Side-chain replacements in a minibinder for a Rhodanobacteraceae protein

The target is the protein required for attachment to host cells, from Rhodanobacteraceae.

Target sequence: MNKTWVLVADSVKARLFEFERSNDPWAETACFINPYADTGPAPERPARVHESMGPARHAIEPHTRRKDASNARFASMLALTLRKAHEERRFETLVIAAAPRFLGALHGQMDKALQHCVSREIRRNLTGVDSAGIREYLLH

Starting binder sequence: DMEFVKKADELEKQLEELVDSGEYRDPKAPKKLEKKFEKLYKKVDKEYKKNPSRFLFKLLEIIKTFINYLKALRGAN

Predicted structure:
Amino acid sequence: MNKTWVLVADSVKARLFEFERSNDPWAETACFINPYADTGPAPERPARVHESMGPARHAIEPHTRRKDASNARFASMLALTLRKAHEERRFETLVIAAAPRFLGALHGQMDKALQHCVSREIRRNLTGVDSAGIREYLLH
Amino acid sequence: DMEFVKKADELEKQLEELVDSGEYRDPKAPKKLEKKFEKLYKKVDKEYKKNPSRFLFKLLEIIKTFINYLKALRGAN
């Protein structure tokens, strides 16, 4: 049986879909919320406080560094999820939809076996699009 | 609210150790941790229903993400 998984992701959330044939109803099998995002529900996590630095105009923005670290940790979580599922033969083909910055973070976490499963990459943030709309991007 | 966050952080540290050590490959280990997250989810959910807040809603979403991740690691269908 040839199963295709579709990962639709951005820096805040990811949605996973499964189908056998693209015109069949898609099943949304999982949703992940990035637990490392700046908008996390744990207010006790380190505050984003502008620290006193010498030349203020060259101050490193705490949000930018946290964003990159947040993306990498979230991408690592997603990549391991996909790797484990692929090792267990739960899918043969993978489609990824993400904007370029997050797609780059995912690539940094994926091994060659997983990358070989990728049949299509859509370089757009489709996390807010329903499965019918995502399918349109896939078909054309 | 602080008590729930401290517990969630503790369990997340256990999850990191499970992944880094490779122990997640034995499905008993992620299943045991998944049950701990489910227990926490139920406690937070009970409090949310009594006193709804954006903070508790987001904490529930984060706990659910860790549960889904652990299910994937153990090969749940």

Every structure and change in binding described here is a computer prediction, not a measurement.

Q: What does D9->G do in the binder's first helix?

A: It is predicted to be very harmful. D9 has no stable target contact, yet with glycine the binder cannot be placed reliably. Glycine may weaken the helix, but the contacts offer no explanation.

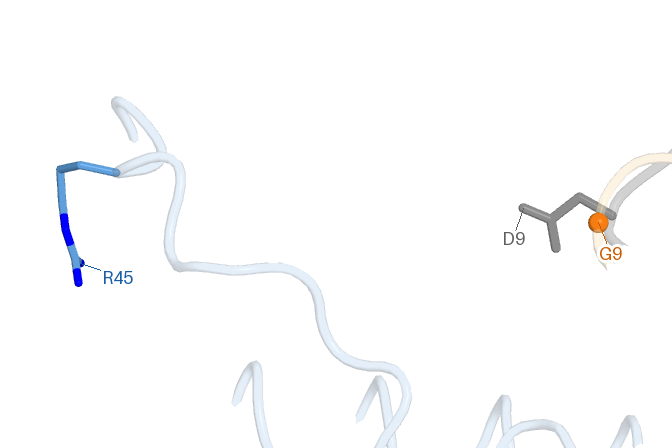
D9->G near target R45, with the old side chain in gray, the new in orange and target residues in blue. These views use one predicted model apiece and draw its polar contacts as dashes; the text follows the consensus of the predictions, so the two can differ.

Q: How about L73->Q + R74->K in the third helix?

A: The prediction is severe harm. L73 rests against target L80 and hydrogen-bonds through its backbone to target K84, while R74 has no lasting partner. The variant's position is uncertain, perhaps because polar glutamine suits that hydrophobic contact poorly.

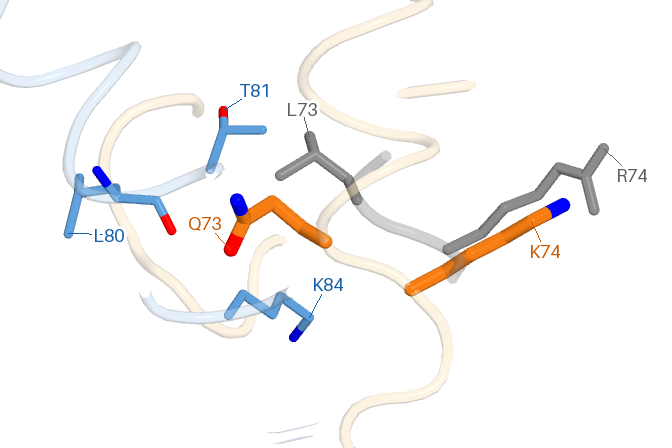
L73->Q + R74->K with target L80, T81 and K84.

Q: What happens with Y24->F + K58->M?

A: This pair is predicted to do great harm. Y24, in a binder loop, lies against target L80 and K84, and third-helix K58 meets target P41. Without the hydroxyl and the positive charge, no convincing complex forms. Either loss could be responsible.

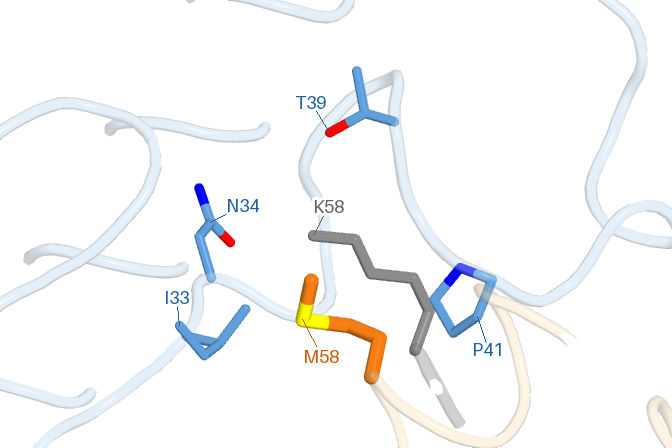
K58->M, overlaid on the earlier pose, with target I33, N34, T39 and P41.

Q: And K58->R alone?

A: It is predicted to be helpful, and joins the working design. Where lysine leans on target P41, arginine touches target T39 and hydrogen-bonds to the backbone of target A37. Its broad set of hydrogen-bond donors probably suits this loop, outweighing the contacts that binder E12 and V19 lose.

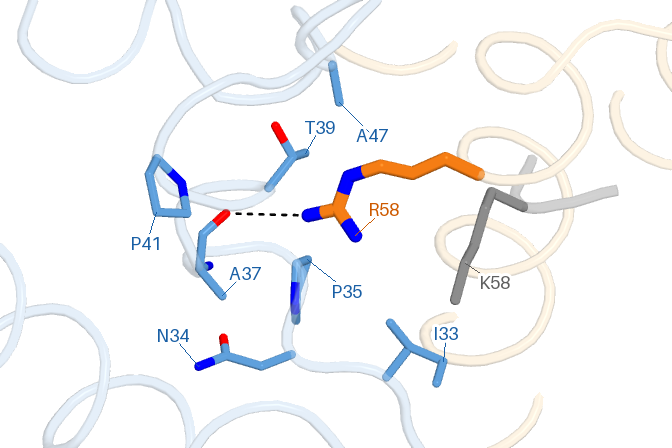
K58->R with target residues including N34, A37, T39 and P41.

Q: What comes of D9->M + A72->H + G75->W?

A: A strongly harmful effect is predicted. Beforehand, A72 touches target T81, while D9 and G75 only graze target R48 and E88, respectively. With these bulkier residues there is no dependable binding arrangement, and no single replacement can be blamed.

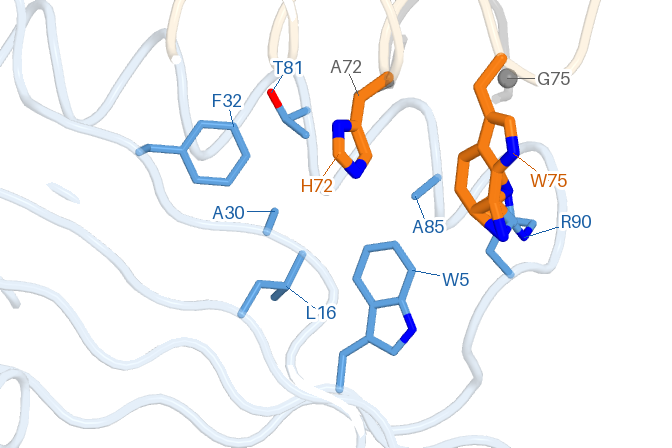
A72->H + G75->W with target residues including W5, F32, T81 and R90.

Q: How does D9->L fare by itself?

A: Leucine is predicted to be very harmful. Aspartate only skims target R48, but replacing it again leaves the binder's placement unresolved. Since leucine favors helices, the missing charge or polarity is a likelier common cause than helix stability.

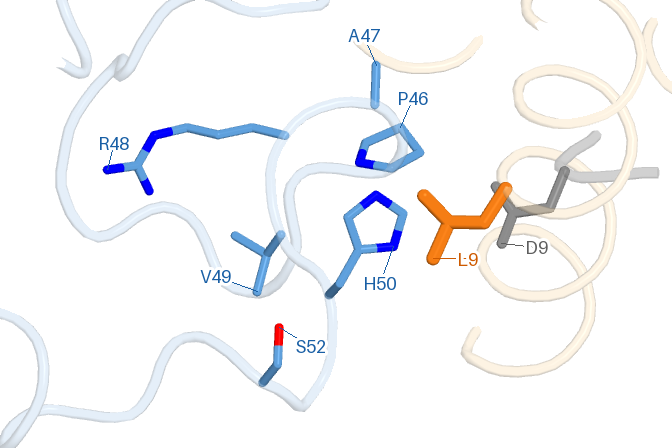
D9->L beside target residues including P46, R48 and H50.

Q: What about Y69->F + G75->S + A76->M, near the binder's end?

A: Together they are predicted to be highly harmful. Position 69 keeps target M77 but trades target L80 for F32. Binder S75 hydrogen-bonds to the backbone of target T29, and M76 reaches target W5, F32 and T81. The binder docks differently, so these new contacts may come at the price of a poorer overall fit.

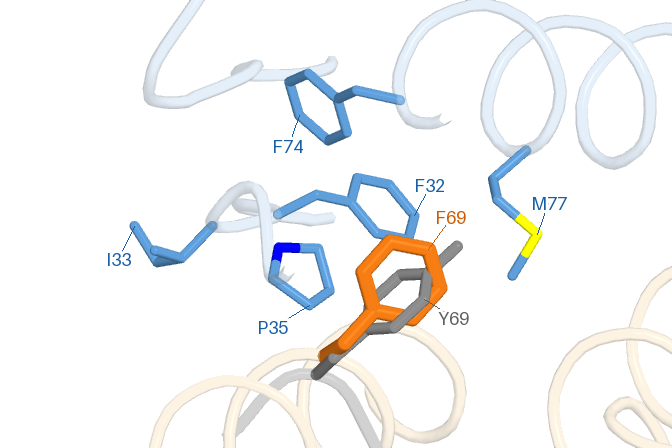
Y69->F, with the earlier binder overlaid on the new pose, near target F32, P35 and M77.

Q: What follows from E16->D + A72->F?

A: The pair is predicted to be very helpful, and both are carried forward. In the first helix, D16 preserves the salt bridge to target R73, and binder E12 regains its own. In the third, alanine touches only target T81, whereas phenylalanine also reaches target W5, L16, A30 and F32. Filling this hydrophobic pocket plausibly explains the gain, though neither replacement is tested alone.

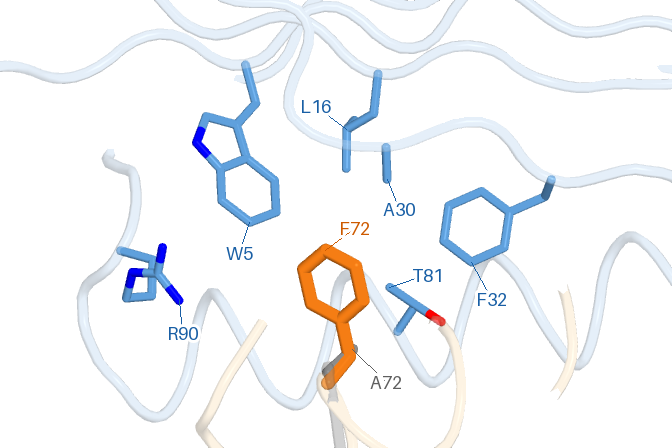
A72->F among target W5, L16, A30, F32, T81 and R90.

Q: What is the effect of V5->F + A29->K + N68->M?

A: A helpful one is predicted, and all three enter the working design. F5 gives the first helix a new contact with target R45, while position 29, in the second helix, has no stable partner either way. Position 68 exchanges a hydrogen bond to the backbone of target C31 for packing against target A30 and F32. The added packing may be what helps, but the credit cannot be divided.

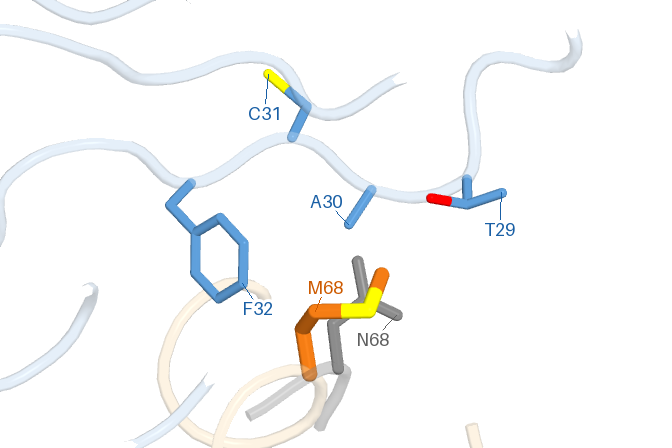
N68->M beside target T29, A30, C31 and F32.

Q: Does F5->V + F66->Y change anything?

A: It is predicted to be harmless, with no real gain, so the working design stands. Valine touches target P46 in place of R45, and either ring at 66 lies against target P35 and M77. An extra hydroxyl seems tolerable there.

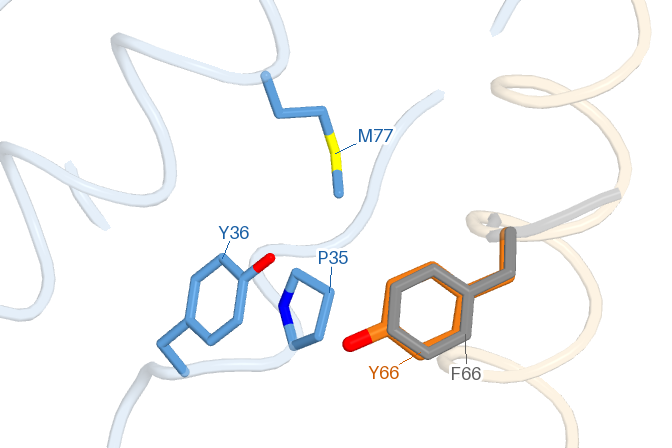
F66->Y with target P35, Y36 and M77.

Q: What does T65->I do midway along the third helix?

A: Great harm is predicted. Threonine nestles against target F32, P35 and M77 and hydrogen-bonds to the backbone of target I33. Isoleucine touches target I33 and P35 but has no hydroxyl for that bond. The binder shifts, and its R58, E61 and I62 lose contacts even as Y69 gains some. The small polar side chain probably holds the helix in register.

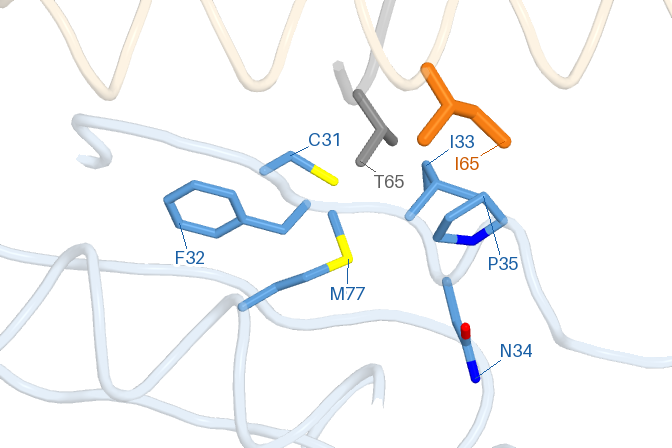
T65->I with target residues including F32, I33, P35 and M77.

Q: How about V19->F + Y24->I + F55->G?

A: This variant is predicted to be very harmful. Binder V19 and Y24 both cover target L80, Y24 also meets target K84, and F55 lies on target R45. Afterward, no reliable docking emerges. Crowding at 19 or the loss of either ring could account for it.

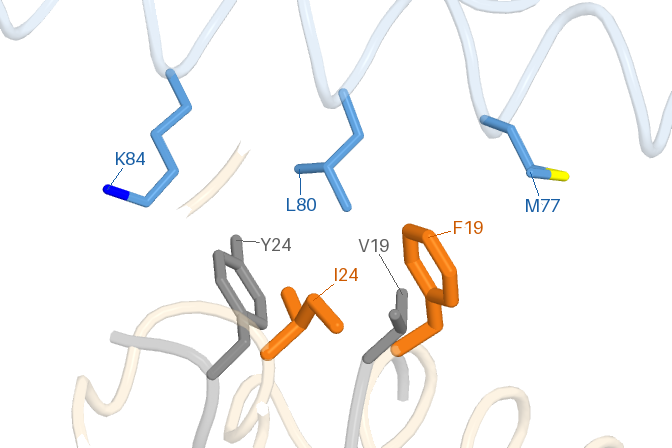
V19->F + Y24->I with target M77, L80 and K84.

Q: Where does F5->A + R25->M + R54->G lead?

A: To a strongly harmful prediction. F5 touches target R45, and R54 brushes target P41. Binder loop residue R25 forms a salt bridge with target E87, despite the nearby positive charges of target R83 and K84. The variant cannot be positioned with confidence, possibly through lost packing, lost charge pairing or a looser helix.

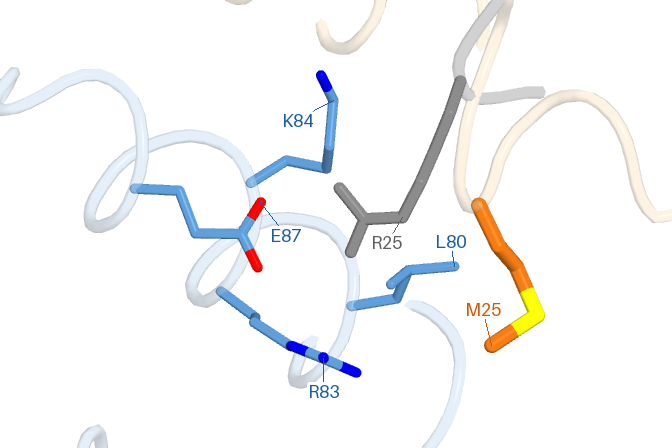
R25->M, overlaid on the earlier pose, with target L80, R83, K84 and E87.

Q: And F5->R + E12->Q + E61->D?

A: These are predicted to do severe harm. In the working design, F5 meets target R45, E12 grazes target Y36 and E61 rests on target I33. The new complex is too uncertain to read. Arginine might repel target R45, and the shorter aspartate might fall short of its partner.

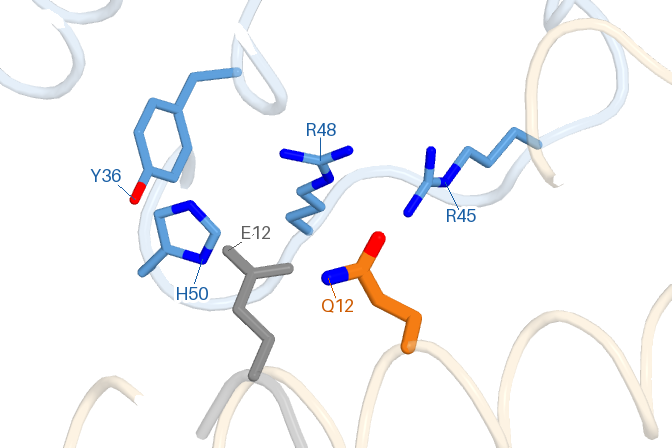
E12->Q, overlaid on the earlier pose, with target Y36, R45, R48 and H50.

Q: What happens with L73->Y?

A: Tyrosine is predicted to be very harmful. It retains leucine's contacts with target L80 and K84, but binder Y24 loses target K84, and binder T65 and F66 lose target M77. Despite new contacts for binder E12 and Y69, the larger ring appears to disturb the surrounding fit.

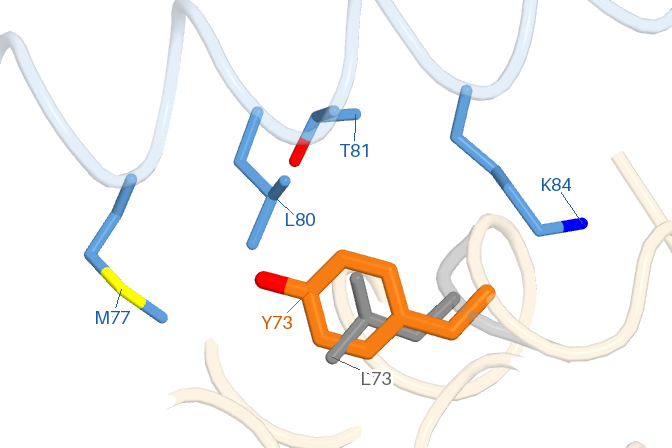
L73->Y with target M77, L80, T81 and K84.

Q: How does F66->Y + Y69->F compare?

A: The swap is predicted to be harmless but no better, and is not kept. Position 66 still contacts target P35 and M77, and position 69 still contacts target M77 and L80. This nonpolar patch seems to care more about the rings than about which carries a hydroxyl.

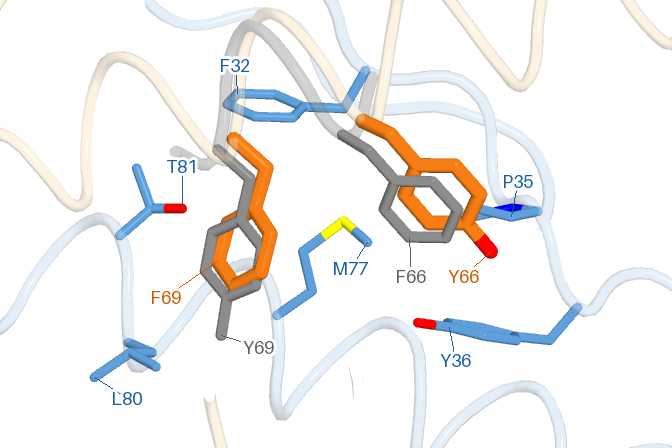
F66->Y + Y69->F with target residues including P35, M77 and L80.

Q: What about Y69->I?

A: It is predicted to be harmful. Isoleucine keeps target M77 and picks up target F32 and T81, but gives up L80, while binder Y24 and T65 also lose contacts. A short, branched side chain probably cannot span this surface as a ring does.

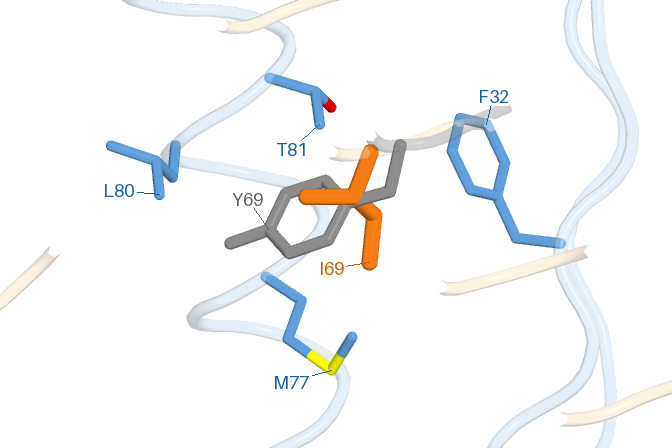
Y69->I with target F32, M77, L80 and T81.

Q: What does R25->E + F66->A do?

A: The predicted effect is harmful. Glutamate forms a salt bridge with target K84, replacing arginine's with target E87, while alanine abandons target P35 and M77. The binder shifts, gaining some contacts but losing others, including the hydrogen bond from R58 to target A37. The missing ring may outweigh any relief from charge repulsion, though the two are not separated.

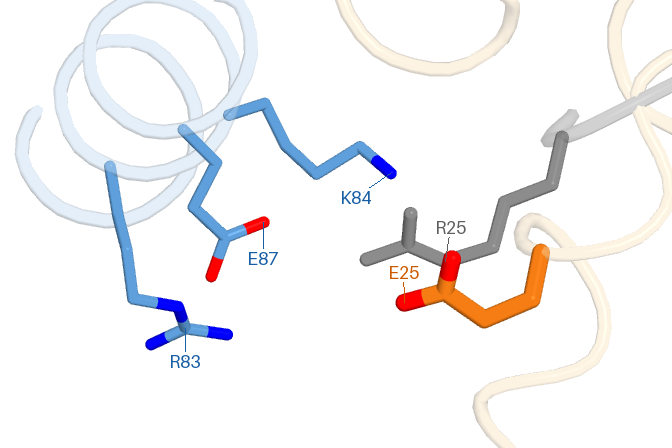
R25->E with target R83, K84 and E87.

The best design overall carries V5->F + E16->D + A29->K + K58->R + N68->M + A72->F and is predicted to bind far better than the start.

Final binder sequence: DMEFFKKADELEKQLDELVDSGEYRDPKKPKKLEKKFEKLYKKVDKEYKKNPSRFLFRLLEIIKTFIMYLKFLRGAN

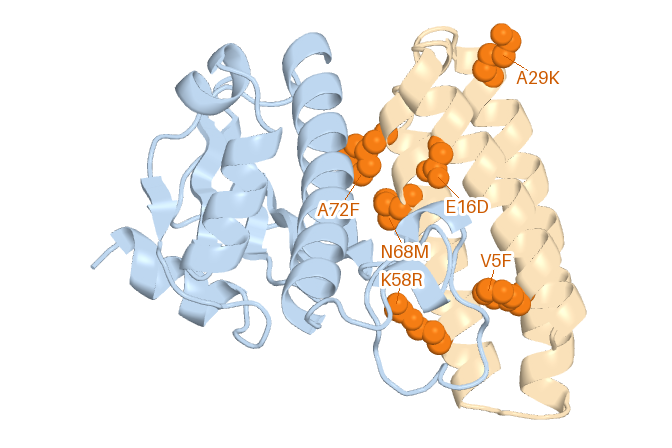
The final complex, with the target in pale blue, the binder in pale orange and side chains that differ from the start as orange spheres.

The predictions favor a binder whose third helix lays a closely fitted hydrophobic face across the target's strands and helix. That means phenylalanine at 72 in the pocket around target W5, L16 and F32, with methionine nearby at 68, although both arrive alongside other replacements. It also means aromatic rings at 66 and 69 over target M77, and leucine at 73 against target L80.

Along the target's backbone, they favor hydrogen-bonding side chains: threonine at 65 for target I33, and arginine at 58 for the loop at target N34 and A37. Around the edges, the best design keeps an acid at 16 facing target R73, Y24 against target L80 and K84, and R25 paired with target E87.

They argue against isoleucine at 65 or 69, tyrosine at 73, and glycine or leucine in place of D9, however peripheral that aspartate looks. New contacts that come with a displaced binder are consistently a poor trade in these predictions.